Reshaping a minibinder against the sulfurtransferase Tum1

The surface covered by the binder had two parts: a largely nonpolar patch, formed by two helices and a neighbouring loop, and a long, glutamate-rich loop offering charged side chains and exposed backbone. It belonged to Tum1, a probable 3-mercaptopyruvate sulfurtransferase from Schizosaccharomyces pombe. All structures and outcomes described here were computed predictions, untested by experiment.

The target sequence was: MFSVGKKISFILPIKGVLQKLKDNAQKTVLLDATWYLPTDTKNGKKEYLESRLPGAQYFDIDEAKDHKNPLPHMLPPADEFASYVGKLGIDRNTNVIIYDRKGFFSSPRVFWTFKVFGHEHVFLFPNAFNAWKTEGLELETGEPRTPKPVVYEGAKLNKDLVASFDDIVKVIESPDAAGVHIVDARAHERFLGNVPESRPGLASGHIPTSINIPFTETTAAGITAPKPEEDLEKVFSSHGLTDKSVPIITSCGSGVTASVLFAALKECGFKDVRVYDESWSGYGKRANEDSSLLATGP

The starting minibinder, 81 residues long, was: DLTEVEKYIIMAYWFFELAREYLEEGKYDRALQLVNLALKYAHRAHELSKKYGHTDLAEEAKRMIEEIEKLRQEIEDAMQS

The two are predicted to dock like this:
């Protein structure tokens, strides 16, 4: 993947990470983006405080959000994103390398967030801790450093990477004219409507016209890394996604695993991919009140 | 492609700069831990570069060891004032 052919991937193996750490022309910040479901016994912030890749800062998906929106993990306003990452020592020219402890789970959400606000020097490091230890490199423990704040200039939401509820409605009301694939990253039983949603007030089922690609189909060794590009292409083509120019909107429960599909699709060269940030957390409530928005089964 | 020696040089420098940042924050115990890791990696780089005959990298590692030891002394002095 790294340095194959003439293309340089945004998904970095450890050698690519070390090369970025070597680069004197451009500051590099490692971000620990570890996040767990609220019902999980693990806590990403607590784990970060115990150990981390050397010098890493913690990006809290539940802090860097729109605090005025009751939906989980909604993108913050651009100025609040800028303030948040500036406090982590990140300016527009900073190389940002994002990992999470599960491997390839929550870090794509943070990657997508940076891309949405126009940060181009952003990369993913899957399977980071295992790769680090295999190379014989030590983790940092003890109290983490406090970065000196910087000013982040020019954060502006790129609407070409974000889908709204209105965008979804346009697709389901006129699917042939829209020419857009909606792809649901949730587990198959949730897509079918066979199990209740964990959050109250949400319908069981899926967005009409959508197809289901559970995000775990795009990962290897559980969720530790993405599949190699050629295997990803087979996954997408087996679901009818072969034309790289067709627009795609990814969705899931709250926007986290939809971003795994976003990263996998972009790695495969799909040109027009957006994440539906509300995902089922917003849509499922509307579908519970309006059955025309709900589909169940295959 | 990175050699094993270059890997340790990169990490020695990375830990050295982190130690300097902790020293500036007044977090002397943390700075000491990190400068000792920087020194460990610089010594590994020096040993391996000599073993493999990489004379330029061996001299670089030697210079890094000297700089890291100066920083360690600076940290230790700060801890005792």
């Amino acid at each position: 993947m790294f340095s194959v052919g003439k293309k340089i991937s945004f998904i970095l193996p450890i050698k690519g990470v070390l090369q970025k750490l070597k680069d004197n022309a451009q500051k590099t910040v490692l971000l620990d983006a570890t996040w767990y479901l609220p019902t999980d016994t693990k806590n990403g912030k607590k784990e970060y405080l115990e150990s981390r890749l050397p010098g890493a800062q913690y990006f809290d998906i539940d802090e860097a959000k729109d605090h005025k929106n009751p939906l989980p993990h909604m993108l913050p306003p651009a100025d609040e994103f800028a303030s948040y990452v500036g406090k982590l020592g990140i300016d527009r020219n900073t190389n940002v390398i994002i990992y999470d402890r599960k491997g390839f789970f929550s870090s794509p959400r943070v990657f997508w967030t940076f891309k949405v606000f126009g940060h181009e020097h952003v990369f993913l490091f899957p399977n980071a801790f295992n790769a680090w230890k295999t190379e014989g490199l030590e983790l940092e423990t003890g109290e983490p450093r406090t970065p000196k704040p910087v000013v982040y200039e020019g954060a502006k939401l790129n609407k070409d990477l974000v889908a709204s509820f209105d965008d979804i409605v346009k697709v389901i009301e006129s699917p042939d004219a829209a020419g857009v694939h909606i792809v649901d990253a949730r587990a198959h039983e949730r897509f079918l409507g066979n199990v209740p949603e964990s959050r109250p007030g949400l319908a069981s089922g899926h967005i009409p016209t959508s197809i289901n690609i559970p995000f775990t189909e795009t990962t290897a060794a559980g969720i530790t890394a993405p599949k190699p590009e050629e295997d990803l292409e087979k996954v997408f083509s087996s679901h009818g996604l072969t034309d790289k120019s067709v627009p795609i909107i990814t969705s899931c429960g709250s926007g986290v695993t939809a971003s795994v599909l976003f990263a996998a699709l972009k790695e495969c060269g799909f040109k027009d991919v957006r994440v539906y940030d509300e995902s089922w957390s917003g849509y499922g409530k509307r579908a519970n009140e309006d059955s025309s928005l709900l589909a169940t089964g295959p | 492609d990175l050699t094993e020696v270059e890997k340790y040089i990169i990490m020695a420098y990375w830990f050295f700069e982190l130690a300097r940042e902790y020293l500036e924050e007044g977090k002397y115990d943390r700075a000491l831990q990190l400068v000792n890791l920087a020194l460990k990696y610089a010594h590994r780089a020096h040993e391996l570069s000599k073993k493999y005959g990489h004379t330029d990298l061996a001299e670089e590692a030697k210079r890094m060891i000297e700089e890291i030891e100066k920083l360690r002394q600076e940290i230790e002095d700060a801890m005792q004032s």

The binder's first helix laid I10, M11, W14 and F15 on the nonpolar patch and reached the long loop with Y22. Its second helix met the same loop through R30, K40 and Y41. Each mutant was made from the best design so far, called the parent sequence, and compared with it.

With F15L and E17D, predicted affinity stayed about where it was. Both swaps lay in the first helix. Leucine at position 15 rested on target P54 as phenylalanine had, suggesting that this contact did not need an aromatic ring, and neither acid at position 17 made a lasting contact. Binder M11 and L37 picked up packing on target L18 and E138, respectively, but the parent sequence was kept.

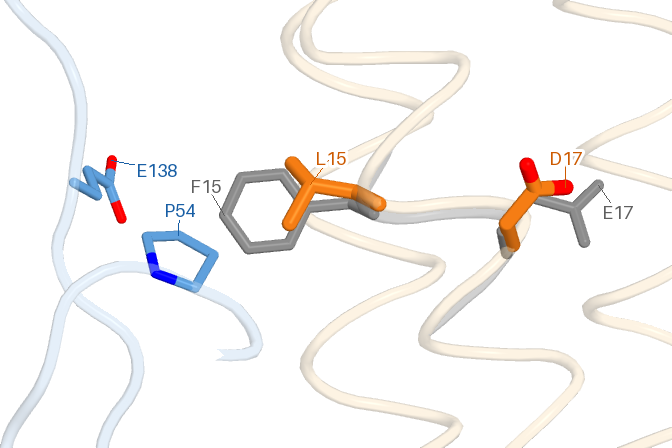
F15L and E17D with target P54 and E138, showing old side chains in gray, new ones in orange and target residues in blue. Throughout, dashed lines are the polar contacts of just the one model drawn; the discussion ignores those that don't recur across predictions.

When K7R and F15L were engineered into the binder, it became a far looser predicted partner. In the first helix, K7 had lain against target L18 and L137 while giving E135 both a salt bridge and a hydrogen bond to its backbone. Arginine kept the salt bridge and the L18 contact, but packed against E135 in place of L137 and lost the hydrogen bond. Since L15 still met target P54, a poorer fit at position 7 was plausible, although K7R was not tested alone. The mutant was discarded.

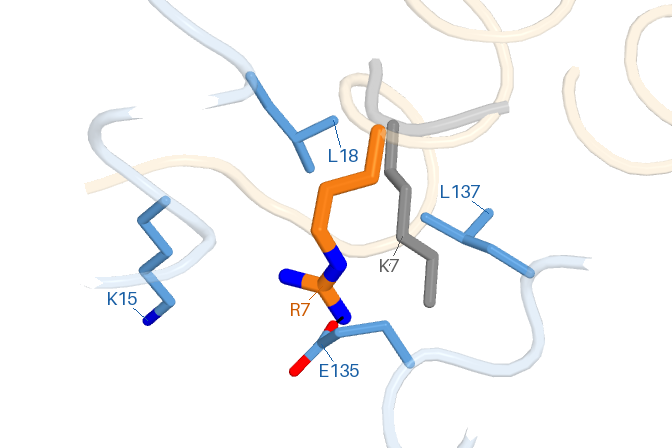
K7R with target K15, L18, E135 and L137.

The mutant carrying T3L and F15L roughly matched the parent sequence in modelled binding. Near the start of the first helix, T3 had made no consistent contact, whereas leucine reached target K15. L15 again sat on target P54. Binder L2, however, left target L18, and binder E21 stopped packing against target R145, so gains and losses may have cancelled. Neither swap was carried forward.

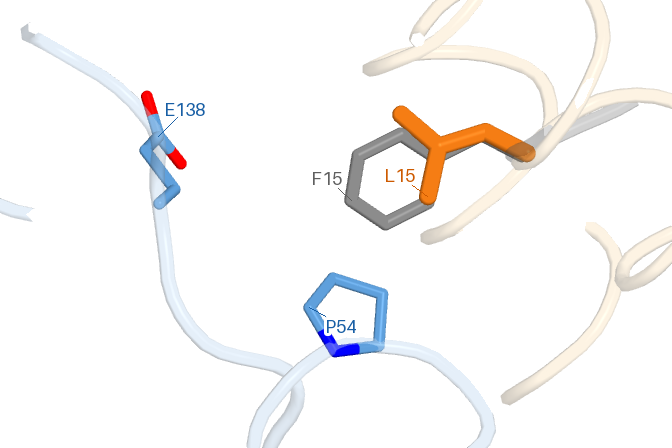
F15L with target P54 and E138.

For the mutant with F15L and Y41W, predicted binding deteriorated sharply. In the second helix, Y41 had hydrogen-bonded to the backbone of target E138. Tryptophan lacks the hydroxyl and has a larger ring system, which may have suited that site poorly. The mutant could not be placed reliably on the target, however, so there were no new contacts to support this idea or to separate the two swaps. The parent sequence stood.

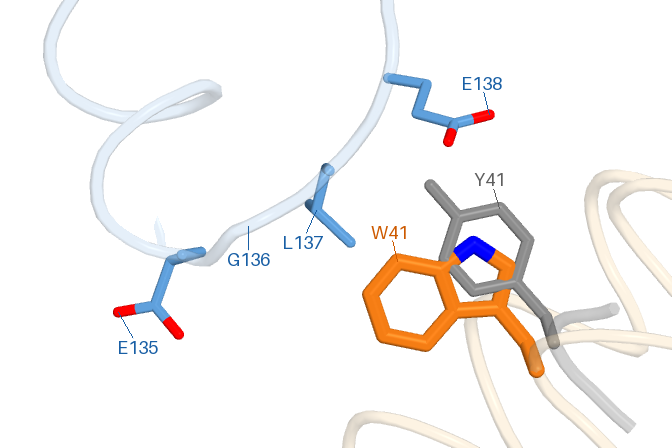
Y41W with target E135, G136, L137 and E138.

M11Y together with F15L was a large loss for computed binding. The flexible M11 side chain had nestled against target W132 and L137. Tyrosine kept both partners, joined L15 on target P54 and added a hydrogen bond to the backbone of target E138. Nearby, though, binder K7 lost target L137 and binder W14 lost target T28. The rigid ring may have unsettled its neighbours, a reminder that extra contacts at one position need not improve a whole interface. These swaps were dropped.

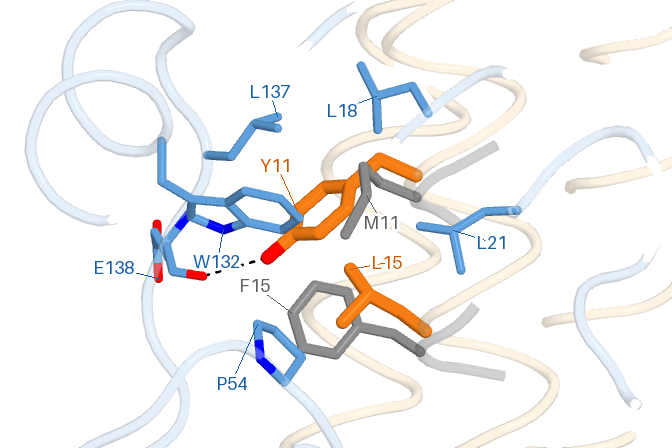
M11Y and F15L with target L18, L21, P54, W132, L137 and E138.

With the parent sequence as the baseline, T3M, E4R and F15L raised predicted affinity. Methionine at position 3 leaned on target K15, whose long hydrocarbon stem can accept a nonpolar neighbour. Position 4 had no regular partner before or after, and L15 retained target P54. Elsewhere, binder Y8, M11 and L37 gained packing while L2 and K7 lost some. Leucine at position 3 had also reached K15 without benefit, so that contact alone did not explain the gain, and no single swap could be credited. This mutant became the parent sequence.

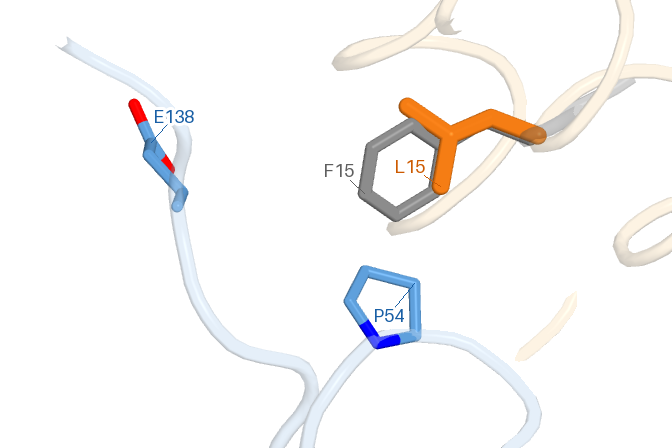
F15L with target P54 and E138.

On adding E17L, R20E and M64L, expected affinity increased slightly. Leucine at position 17 only grazed target A25 and Q26, while position 20 in the first helix and position 64 in the third stayed out of contact. Binder Y13 and W14 now met target A25, W14 left target T28, and binder E6 formed a salt bridge with target K22. A less polar edge may have helped the helix settle beside the alanine, though the effects of the swaps were not separated. All three passed into the parent sequence.

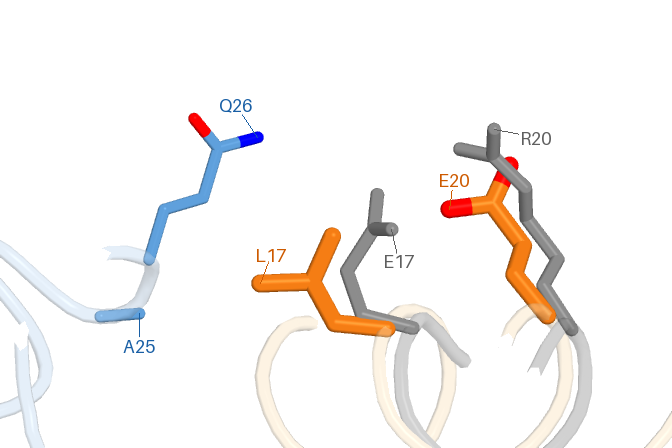
E17L and R20E with target A25 and Q26.

When R4E restored the original glutamate, the binder was predicted to be an essentially unchanged partner. Neither side chain engaged the target steadily, which probably explained why reversing the charge mattered so little. Binder M3 gained packing on target L18, and binder K7 regained it on target L18 and L137, with no evident benefit. The parent sequence kept R4.

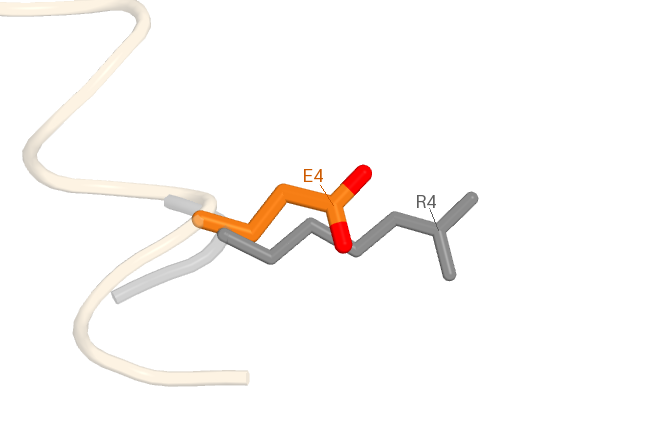
R4E, with no target residue near enough to be drawn.

The L34M mutant paralleled the parent sequence in computed binding. From the second helix, leucine had only brushed target E140, and the longer methionine packed against it. At the other edge of the interface, binder Y13 moved from target A25 to N24, binder W14 also left A25, and the salt bridge from binder E6 to target K22 disappeared. These changes may have offset one another, and the swap was not adopted.

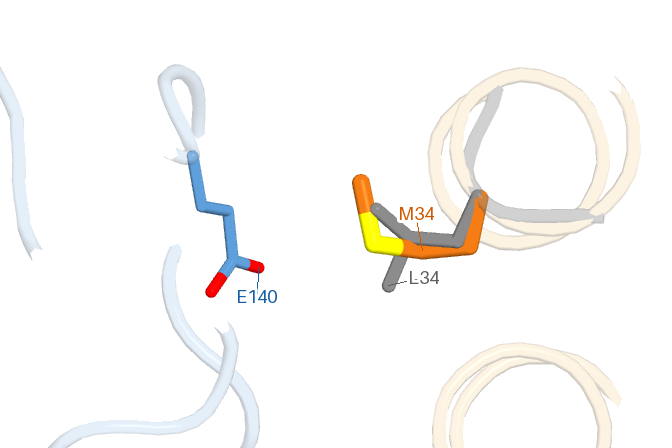
L34M with target E140.

For the M11L mutant, modelled binding deteriorated greatly. Leucine touched the same target residues as methionine had, namely L18, W132 and L137. The difference appeared one helical turn away, where binder W14 gained packing on target P54 and W132 but lost target A25 and its hydrogen bond to the P54 backbone. Taken with the tyrosine mutant, this suggested that position 11 needed a slim, unbranched chain that left its neighbours undisturbed. Methionine stayed.

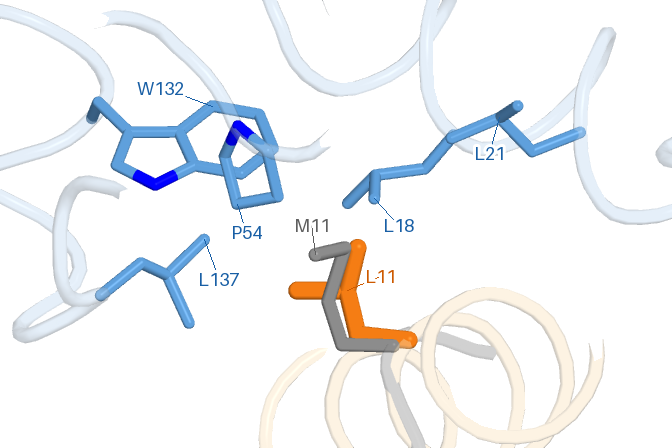
M11L with target L18, L21, P54, W132 and L137.

The combination of R4E, E20R and L34M was a slight gain for predicted binding. M34 again lay against target E140, and binder K7 recovered its packing on target L18 and L137. R20 had no steady partner, and E4 came close to the like charge of target E135, normally an unfavorable arrangement. R4E and L34M had each been neutral alone, so the gain could have come from E20R or from the combination; the contacts did not settle which. This mutant became the parent sequence.

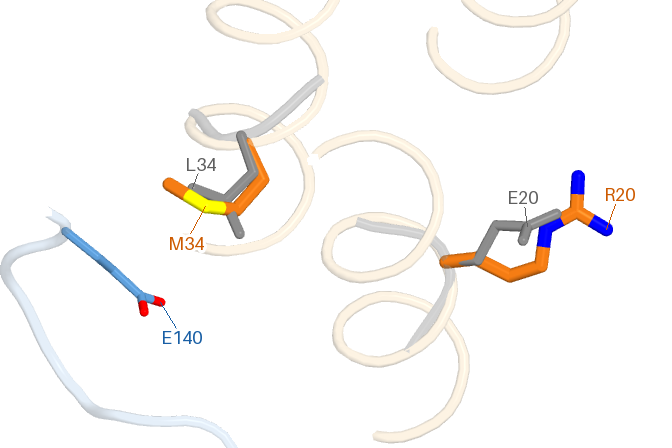
L34M and E20R with target E140.

Relative to that parent sequence, Y22E lowered predicted affinity by a wide margin. Near the end of the first helix, tyrosine had packed against target E140, P144 and R145, and had hydrogen-bonded to E140 and to the backbone of E143 and R145. Glutamate held only R145, through packing and a salt bridge. The new ion pair apparently could not replace a ring and hydroxyl fitted into the loop, and a negative charge may have been unwelcome among the loop's glutamates. Tyrosine was retained.

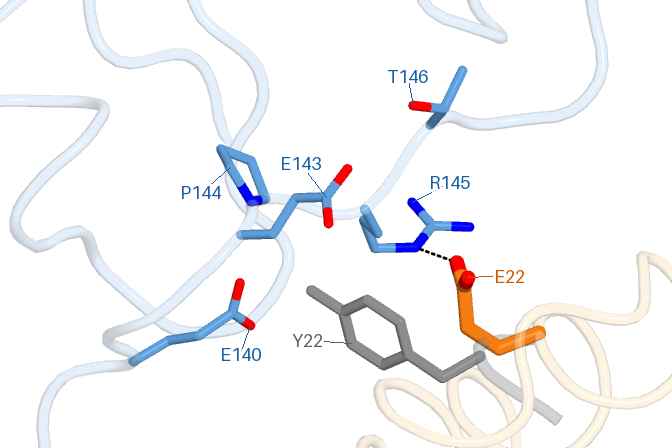
Y22E with target E140, E143, P144, R145 and T146.

With M3T and R72L, expected affinity stayed about level. Threonine gave up the contact with target K15, while binder L2 returned to target L18 and perhaps compensated. Position 72, in the third helix, made no lasting contact as either residue. Methionine at position 3 thus seemed dispensable in this setting, but the parent sequence was left as it was.

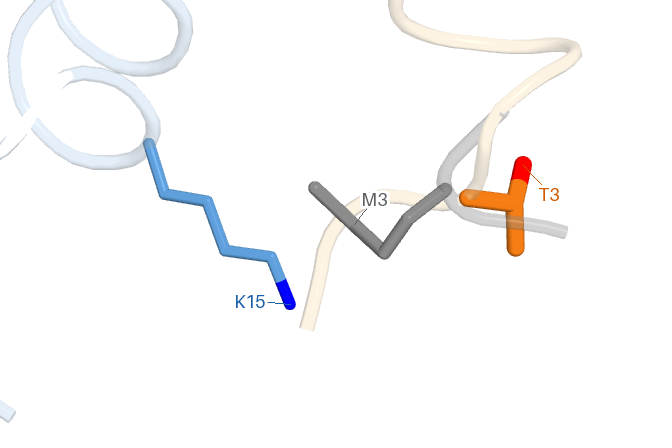
M3T with target K15.

When E21Q and Y22E were introduced together, the binder became a looser predicted partner. Glutamine at position 21 replaced a salt bridge to target R145 with a hydrogen bond. E22 merely packed against R145, without tyrosine's network of hydrogen bonds, and binder E25 lost its bond to the backbone of target T146. The decline was milder than with Y22E alone, possibly because two acids no longer sat side by side at positions 21 and 22, or because binder R30 gained a salt bridge with target E143. The mutant was set aside.

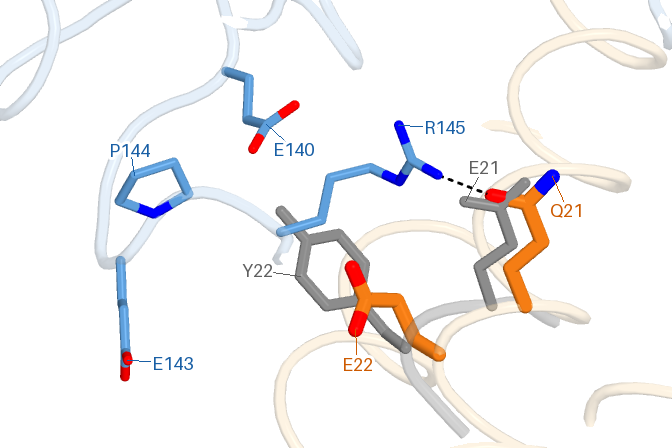
Y22E and E21Q with target E140, E143, P144 and R145.

The best design overall was therefore the one produced by R4E, E20R and L34M. With positions 4 and 20 back at their original residues, it differed from the start by T3M, F15L, E17L, L34M and M64L. Its predicted binding was far better than that of the starting design, and its interface was modelled with confidence.

Its sequence was: DLMEVEKYIIMAYWLFLLAREYLEEGKYDRALQMVNLALKYAHRAHELSKKYGHTDLAEEAKRLIEEIEKLRQEIEDAMQS

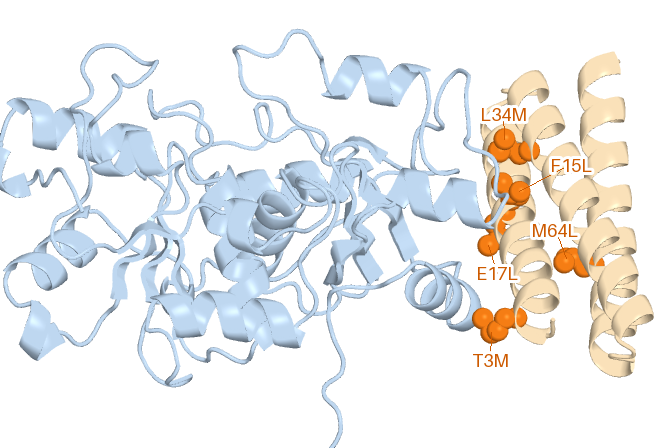
The whole final complex, with the target in pale blue, the binder in pale orange and the side chains that differ from the start as orange spheres.

The predictions favored a binder that met the nonpolar patch with closely fitted side chains: methionine at position 11 against target L18, W132 and L137, with I10 alongside and W14 bonded to the backbone of target P54. On the long loop they favored tyrosine at position 22, combining ring packing with hydrogen bonds, supported by salt bridges from binder E21, K27 and K40. Lysine at 7 and tyrosine at 41, both bonded to target backbone, also appeared to be preferred, although that evidence came from paired swaps. Leucine sufficed at 15, and nonpolar residues at 3, 17 and 34 accompanied gains without being shown to help alone. Positions 4, 20 and 72 tolerated changes of charge. The changes to avoid were a branched or aromatic residue at 11, an acid at 22 and, less certainly, arginine at 7 or tryptophan at 41, however conservative some of these looked.